# Redesigning a minibinder for fungal FK506-binding protein 1B

The target is FK506-binding protein 1B from a fungus, possibly a single domain of it: MGLEKQTLRMGNGKDHPQPGDPVELNYTGYLYDESNPDHHKGKEFDSSKRRGPLKATIGAGDVIRGWDEGVRQMSLGEKAILTMSGEYAYGEKGFPGLIPPNASLVFEVELLKIKDHGLD

The starting design is a minibinder of 71 residues: REEKLKKLFDEFKEMAGDDKDIHRKLDEVMENYIETGDDEKMQEMMAEVIKETDDFSVVIVVTKMQNFLNQ

The binding site centres on a pocket lined by target Y27, F45, V63, I64, W67, Y90 and F107. On one side, a loop presents the nonpolar side chains of target F95, P96 and L98. Elsewhere around the pocket lie target L54 and the charged D46, R50, R51 and D62. The binder meets this surface with its third and fourth helices and the loop between them.

Every structure and outcome here reflects how a prediction model sees the interface, and none comes from an experiment. A script chooses the substitutions, and each candidate is compared with the parent sequence, the best design up to that point.

## Candidate 1: V62Y/T63V

Both substitutions fall in the binder's fourth helix. V62 rests against target Y90 and F95, while T63 touches target D62 and V63.

The candidate is a better predicted binder and becomes the parent sequence. Y62 keeps the aromatic neighbours, reaches target I64 and hydrogen-bonds to the backbone of target Y90. The new valine also adds target I64. Binder V59, Q66 and N67 lose hydrogen bonds, so fuller nonpolar packing may outweigh those losses, though the share of each substitution is unknown.

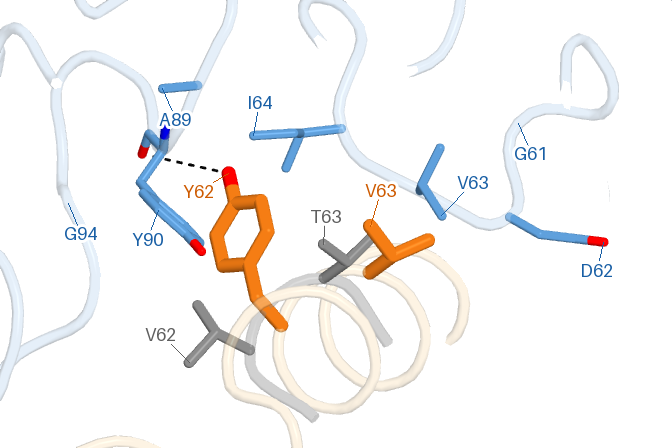
V62Y/T63V, with old side chains in gray and new ones in orange, beside target residues in blue, including D62, V63, I64 and Y90. In every panel, a dashed line is a polar contact in that particular model; only those that persist from model to model count as bonds in the text.

## Candidate 2: S57D/N67K

S57, in the binder's connecting loop, hydrogen-bonds to target Y27. N67, late in the fourth helix, only grazes target G61.

Together the substitutions are predicted to strengthen binding, and both are carried forward. D57 retains the bond to target Y27, touches target L54 and forms a salt bridge with target R51, although it sits near the like charge of target D46. K67 bonds to the backbone of target G61 and pairs with target D62. Better charge matching at the rim is a plausible reason, but it need not come from both positions.

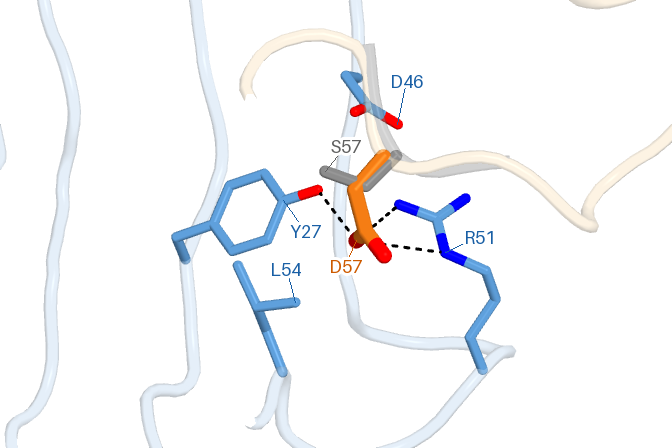
S57D with target Y27, D46, R51 and L54.

## Candidate 3: D57V/V59I/K67N

This candidate replaces the binder's two newly charged residues, the partners of target R51 and D62. It also enlarges V59, which sits in the pocket against target I64, W67 and F107.

The result is a far poorer predicted binder. V57 keeps only the contact with target L54, N67 has no lasting partner, and I59 exchanges target F107 for target V63. Losing polar contacts at both ends of the helix probably hurts, and isoleucine may also fit the pocket less well.

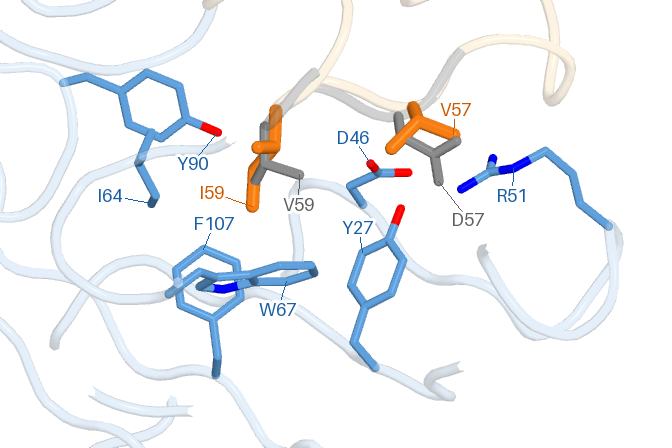
V59I and D57V among target residues including Y27, R51, I64, W67 and F107.

## Candidate 4: D55R/D57E/L69I

In the binder's loop, D55 brushes target R51, while D57 engages target Y27, R51 and L54. L69, in the fourth helix, makes no steady contact.

Predicted binding is about the same, so the parent sequence stays. E57 gives up the bond to target Y27 but preserves the salt bridge, and R55 and I69 remain peripheral. Binder D54 trades its salt bridge with target R51 for a backbone hydrogen bond. The loop seems to have more than one workable arrangement of polar contacts.

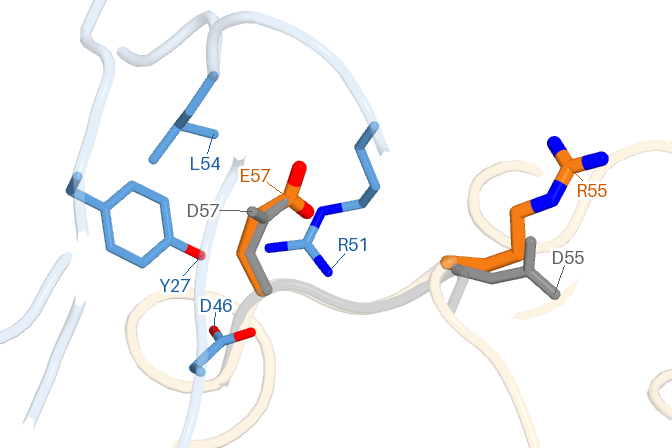
D57E and D55R near target Y27, D46, R51 and L54.

## Candidate 5: D57S/I60L

Binder D57, paired with target R51, returns to serine. I60, in the fourth helix, lies at the fringe of target L54, D62 and V63.

The pair leaves predicted binding essentially unchanged and is not kept. S57 bonds to target Y27, and L60 settles against target L54. Binder positions 54 and 57 both lose their salt bridges to target R51, which suggests that these are dispensable or offset by other contacts.

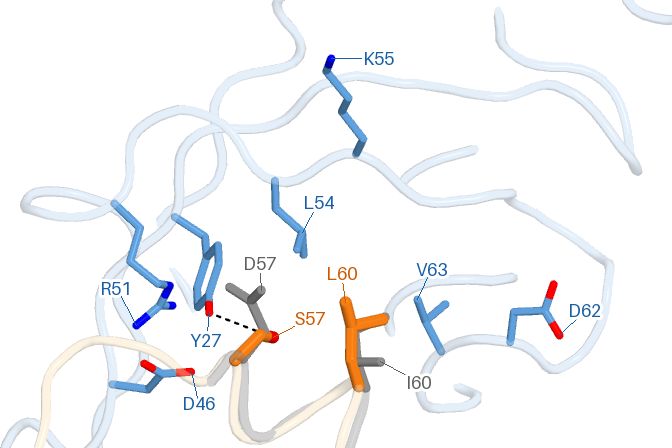
D57S/I60L with target residues including Y27, R51, L54 and D62.

## Candidate 6: E40I/D57S

E40, in the binder's third helix, lies against target P96. Its replacement comes with the same change to D57, the partner of target Y27 and R51.

As a predicted binder this candidate is level with the parent sequence, which stands. I40 still touches target P96, and S57 again bonds to target Y27. A second neutral result with serine hints that K67 matters more than D57 in candidate 2, although neither is tested alone.

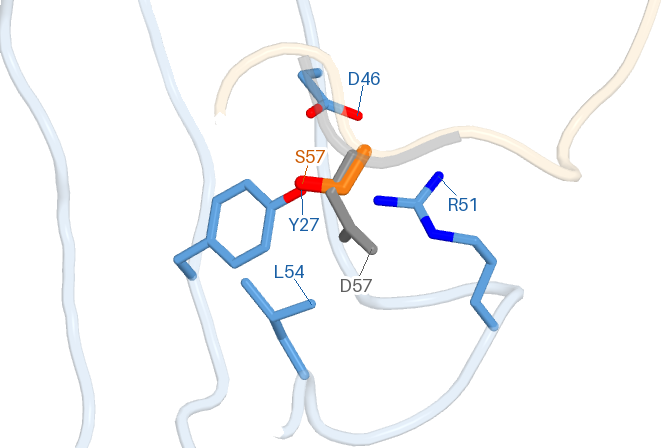
D57S beside target Y27, D46, R51 and L54.

## Candidate 7: E40I/Y62W/M65I

All three binder positions face the target's nonpolar loop. E40 touches target P96, M65 touches target F95, and Y62 lies among target I64, Y90 and F95.

This combination is predicted to strengthen binding and becomes the parent sequence. I40, W62 and I65 keep the same packing partners, while the hydrogen bond from position 62 moves from the backbone of target Y90 to that of target G94. The new side chains may fit the loop more closely as a group, but such similar contacts do not explain the gain.

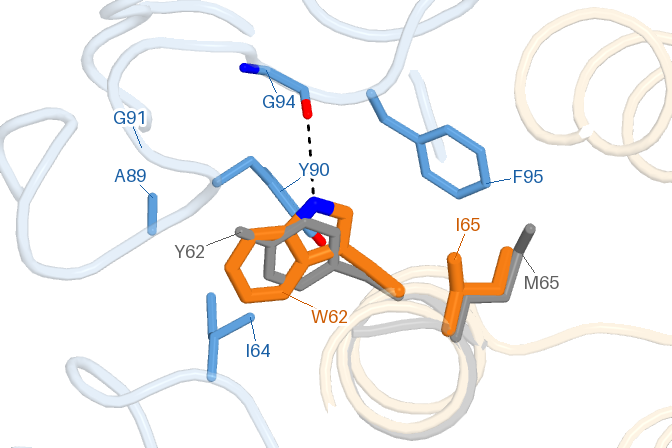
Y62W and M65I with target residues including I64, Y90, G94 and F95.

## Candidate 8: R24K/W62Y

R24, in the binder's second helix, has no lasting contact with the target. W62 packs against target I64, Y90 and F95 and bonds to the backbone of target G94.

There is no appreciable change in predicted binding, and the parent sequence keeps W62. K24 stays out of the interface. Y62 covers the same neighbours and bonds to the backbone of target Y90, while binder I65 loses touch with target F95. Either aromatic side chain appears able to fill this space.

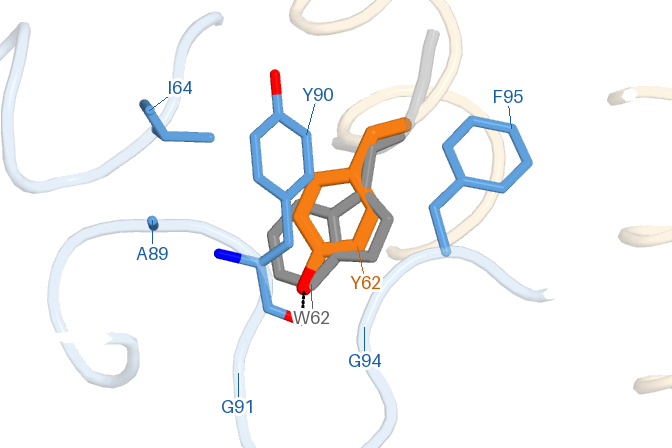
W62Y among target residues including I64, Y90, G94 and F95.

## Candidate 9: I34L/W62Y

Binder W62, lodged by target Y90 and F95, again becomes tyrosine. This time the other change is to I34, a second-helix residue without a regular target partner.

The candidate is a comparable predicted binder and is set aside. L34 finds no partner either, and Y62 repeats its earlier contacts. Small packing changes may cancel out: binder A47 gains target L98, for example, while binder V59 swaps target F107 for target V63.

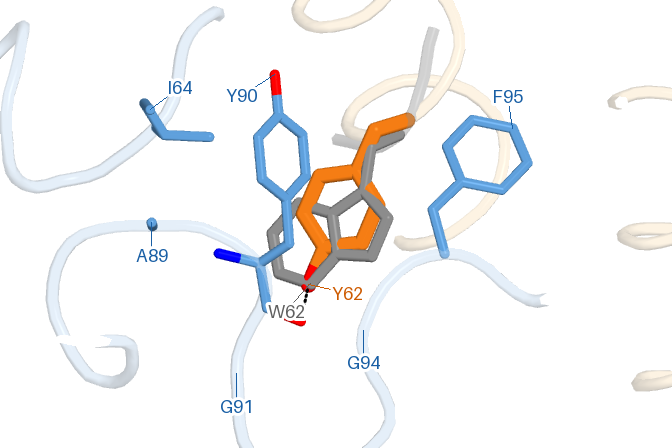
W62Y with target I64, A89, Y90, G91, G94 and F95.

## Candidate 10: K4A/W62Y

K4 belongs to the binder's first helix, outside the interface. It changes along with W62, the ring beside target I64, Y90 and F95.

Predicted binding holds steady, and the parent sequence is retained. A4 makes no stable contact, and Y62 bonds to the backbone of target Y90. Binder I65 once more parts from target F95 without evident cost, so that contact alone is unlikely to account for candidate 7.

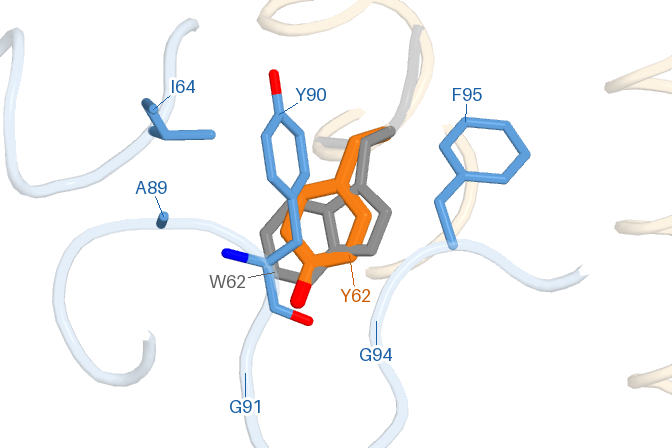
W62Y next to target residues including Y90, G94 and F95.

## Candidate 11: V59W/V63N

Binder V59 points into the pocket at target I64, W67 and F107. One helical turn later, binder V63 covers target D62, V63 and I64.

These substitutions are predicted to weaken binding. W59 contacts target V63, I64 and Y90 and bonds to the backbone of target G61, but no longer reaches target W67 or F107. N63 merely skims target G61, and binder D57 and I60 lose target L54. Tryptophan may be too bulky for valine's place, while asparagine gives up useful nonpolar packing. Either could explain the decline.

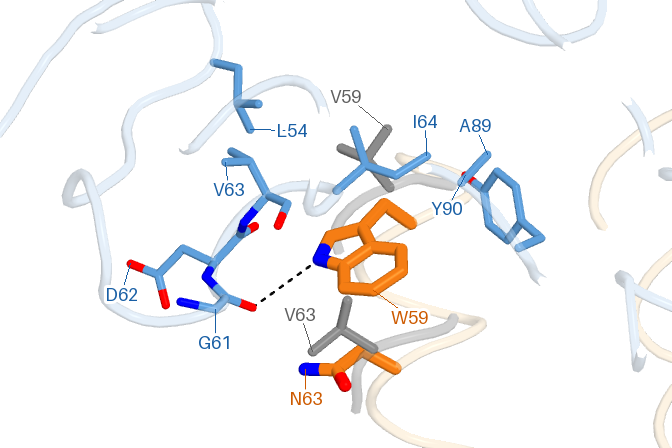
V59W/V63N with target residues including G61, V63, I64 and Y90.

## Candidate 12: E44P/D57E

E44 lies within the binder's third helix, against target P96. In the loop, D57 contacts target Y27, R51 and L54.

A much poorer predicted binder results, and its placement on the target is too uncertain for contacts to be read. Proline is the likelier cause, since E57 is tolerated in candidate 4. It lacks the backbone NH needed for helical hydrogen bonding and could distort the helix that faces the target's nonpolar loop.

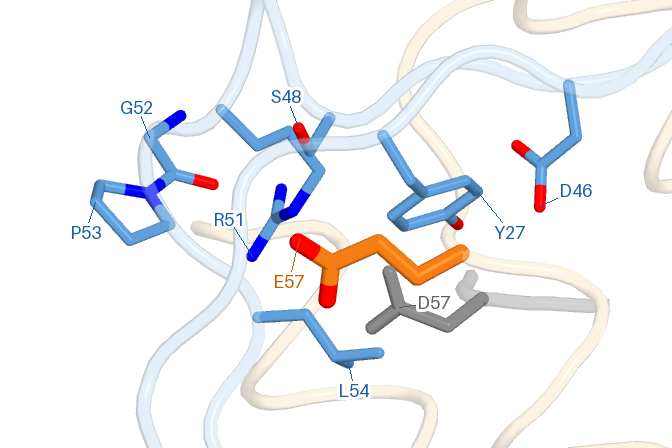
D57E with target residues including Y27, D46, R51 and L54.

## Candidate 13: D57S/V61R

Binder D57, the partner of target Y27 and R51, changes together with V61, which leans on target F95 from the fourth helix.

Binding is predicted to weaken sharply, and the binder shifts on the target. R61 bonds to the backbone of target K55, the backbone of S57 bonds to target D46, and binder I40 and E44 leave target P96. Because serine is tolerated in earlier candidates, suspicion falls on the long, charged arginine, which seems ill suited to a small nonpolar contact.

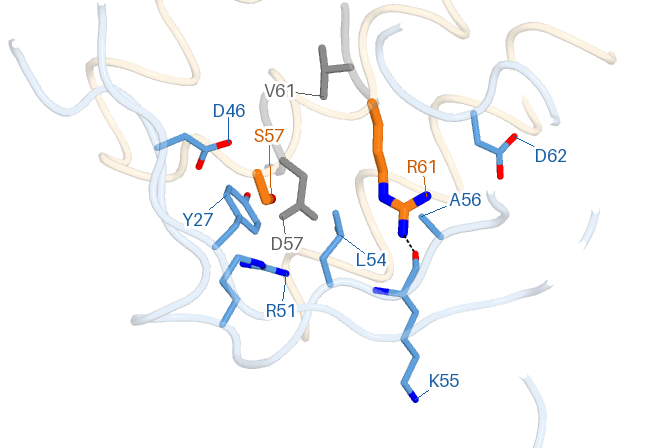
D57S/V61R near target residues including D46, R51, L54 and K55.

## Candidate 14: E44Y/I50W/D57F

Aromatic side chains enter at three binder positions. In the third helix, E44 touches target P96 and I50 touches target F95 and L98. In the loop, D57 makes polar contacts with target Y27 and R51.

This is a far poorer predicted binder. Y44 adds target G97, W50 leaves target F95 for target F45 and D46, and F57 packs against target Y27, S48, R51 and L54 without the former polar bonds. Binder V59 also loses its backbone bond to target Y90. The extra bulk may disturb how the binder seats, even though the rings find plenty to touch.

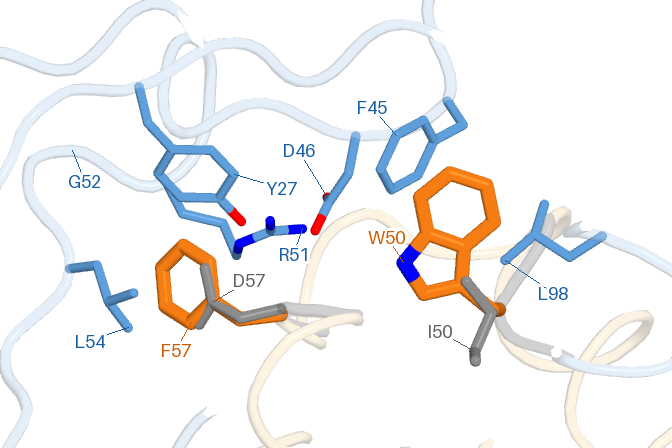
D57F and I50W among target residues including Y27, F45, D46, R51 and L98.

## Candidate 15: V58W/V59K

These valines begin the binder's fourth helix. V58 nestles among target F45, D46, Y90, F95 and L98, and V59 meets target I64, W67 and F107.

The substitutions are predicted to weaken binding greatly. W58 keeps its neighbours and adds target I99. K59 bonds to target Y27 and pairs with target D46, but approaches the positive charge of target R51. Meanwhile, binder I40 and Q43 lose their contacts with the target's nonpolar loop. Crowding by tryptophan and the cost of burying lysine are both plausible causes.

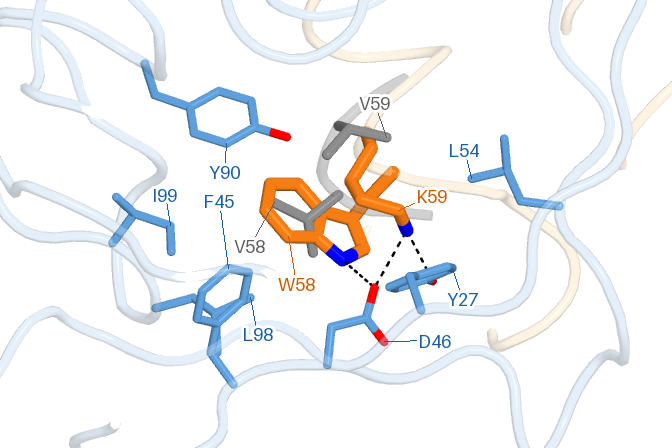
V58W/V59K with target residues including Y27, F45, D46, Y90 and I99.

## Candidate 16: E3K/E35K/W62Y

Two charge reversals affect binder E3 and E35, in the first and second helices, neither in steady contact with the target. W62, against target I64, Y90 and F95, becomes tyrosine.

The prediction for binding scarcely moves, and nothing is carried forward. Neither lysine engages the target, and Y62 makes its familiar contacts. Charge at these outlying positions appears to matter little to the modelled interface.

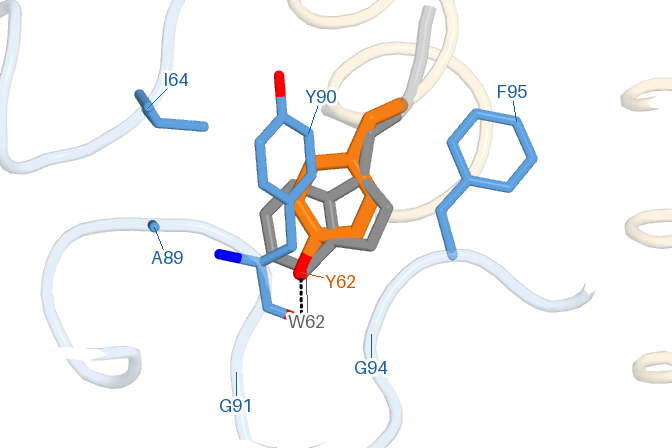
W62Y alongside target residues including I64, Y90 and F95.

## Candidate 17: V58T/W62Y

Binder V58 packs among target F45, D46, Y90, F95 and L98. Binder W62 shares target Y90 and F95 with it.

The candidate is a poorer predicted binder. T58 gains a side-chain hydrogen bond to target D46 but loses target F45, while Y62 behaves as before. Since W62Y is repeatedly neutral in other company, threonine is the probable cause. It resembles valine in shape but has a hydroxyl in place of a methyl group, and the new bond seems not to repay the cost of putting that polar group in greasy surroundings.

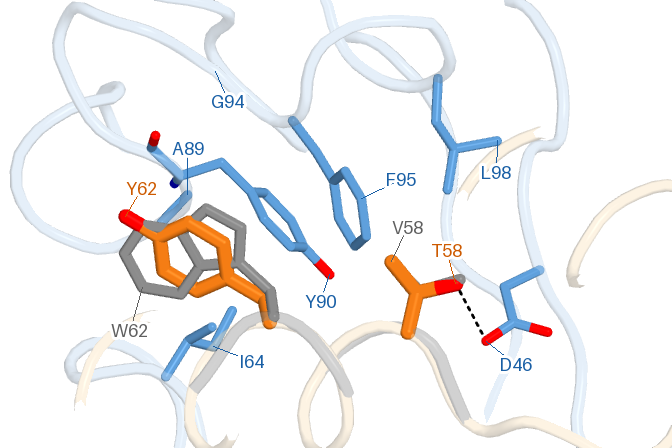
V58T/W62Y with target residues including D46, Y90, F95 and L98.

## Candidate 18: M46Y/K67I

M46, in the binder's third helix, makes only glancing contact with target F95. K67 bonds to the backbone of target G61 and forms a salt bridge with target D62.

Making both changes is predicted to weaken binding. Y46 has no stable target contact, I67 just brushes target G61, and binder K51 loses its packing against target L98. Losing the polar contacts of K67 is a likely explanation that agrees with candidates 2 and 3, though tyrosine may contribute.

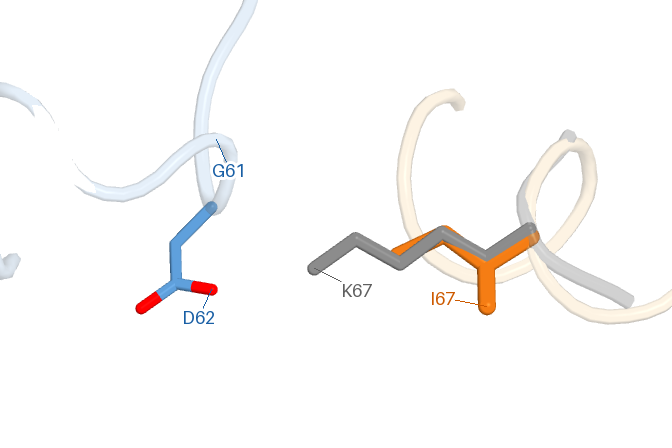
K67I beside target G61 and D62.

## Candidate 19: M46F/D54N/I60V

Binder M46 sits at the edge of target F95, D54 forms a salt bridge from the loop to target R51, and I60 rests on target L54.

Predicted binding is much the same, leaving the parent sequence in place. F46 remains marginal, N54 hydrogen-bonds to target R51 and touches target R50, and V60 still reaches target L54. Binder V59 gains a backbone bond to target I64, while binder V61 loses target F95. A neutral polar residue appears adequate at position 54.

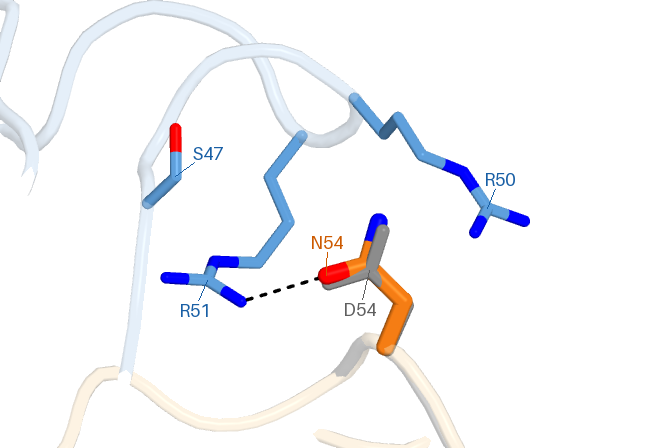
D54N with target S47, R50 and R51.

## The final design

The best design is candidate 7, a far better predicted binder than the starting design, with a confidently modelled interface. Relative to the start, it carries E40I/S57D/V62W/T63V/M65I/N67K.

Its sequence is: REEKLKKLFDEFKEMAGDDKDIHRKLDEVMENYIETGDDIKMQEMMAEVIKETDDFDVVIVWVKIQKFLNQ

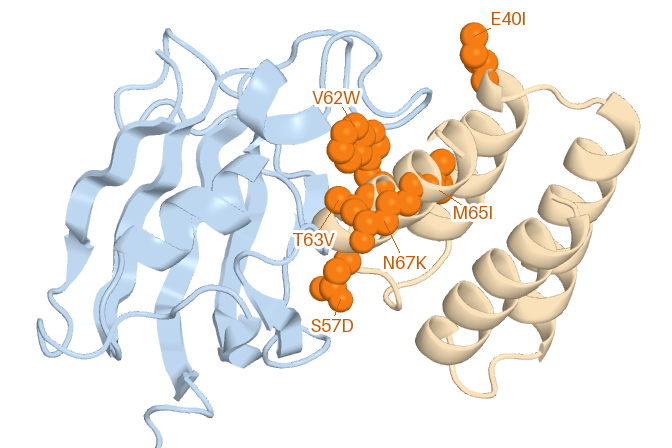
The final complex, with the target in pale blue, the binder in pale orange and the side chains that differ from the start as orange spheres.

## What this target wants from a binder

The predictions favor compact nonpolar side chains where the fourth helix enters the pocket: binder V58 among target F45, Y90, F95 and L98, and binder V59 against target I64, W67 and F107. Further along, they favor tryptophan or tyrosine at binder position 62 together with valine at 63, both reaching target I64. The binder's third helix covers the target loop from F95 to L98, helped by nonpolar residues at binder positions 61 and 65.

At the rim, the preferred designs have lysine at binder position 67, facing target G61 and D62. Binder position 57 appears to need polarity more than charge, as aspartate, glutamate and serine are all tolerated, whereas valine and phenylalanine occur only in much poorer predicted binders.

Because the substitutions come in groups, these individual preferences remain inferences. Taken together, the predictions argue against bulky or polar side chains at binder positions 58 and 59, arginine at 61, proline in the third helix, several large rings added around the rim at once, and the removal of lysine at 67.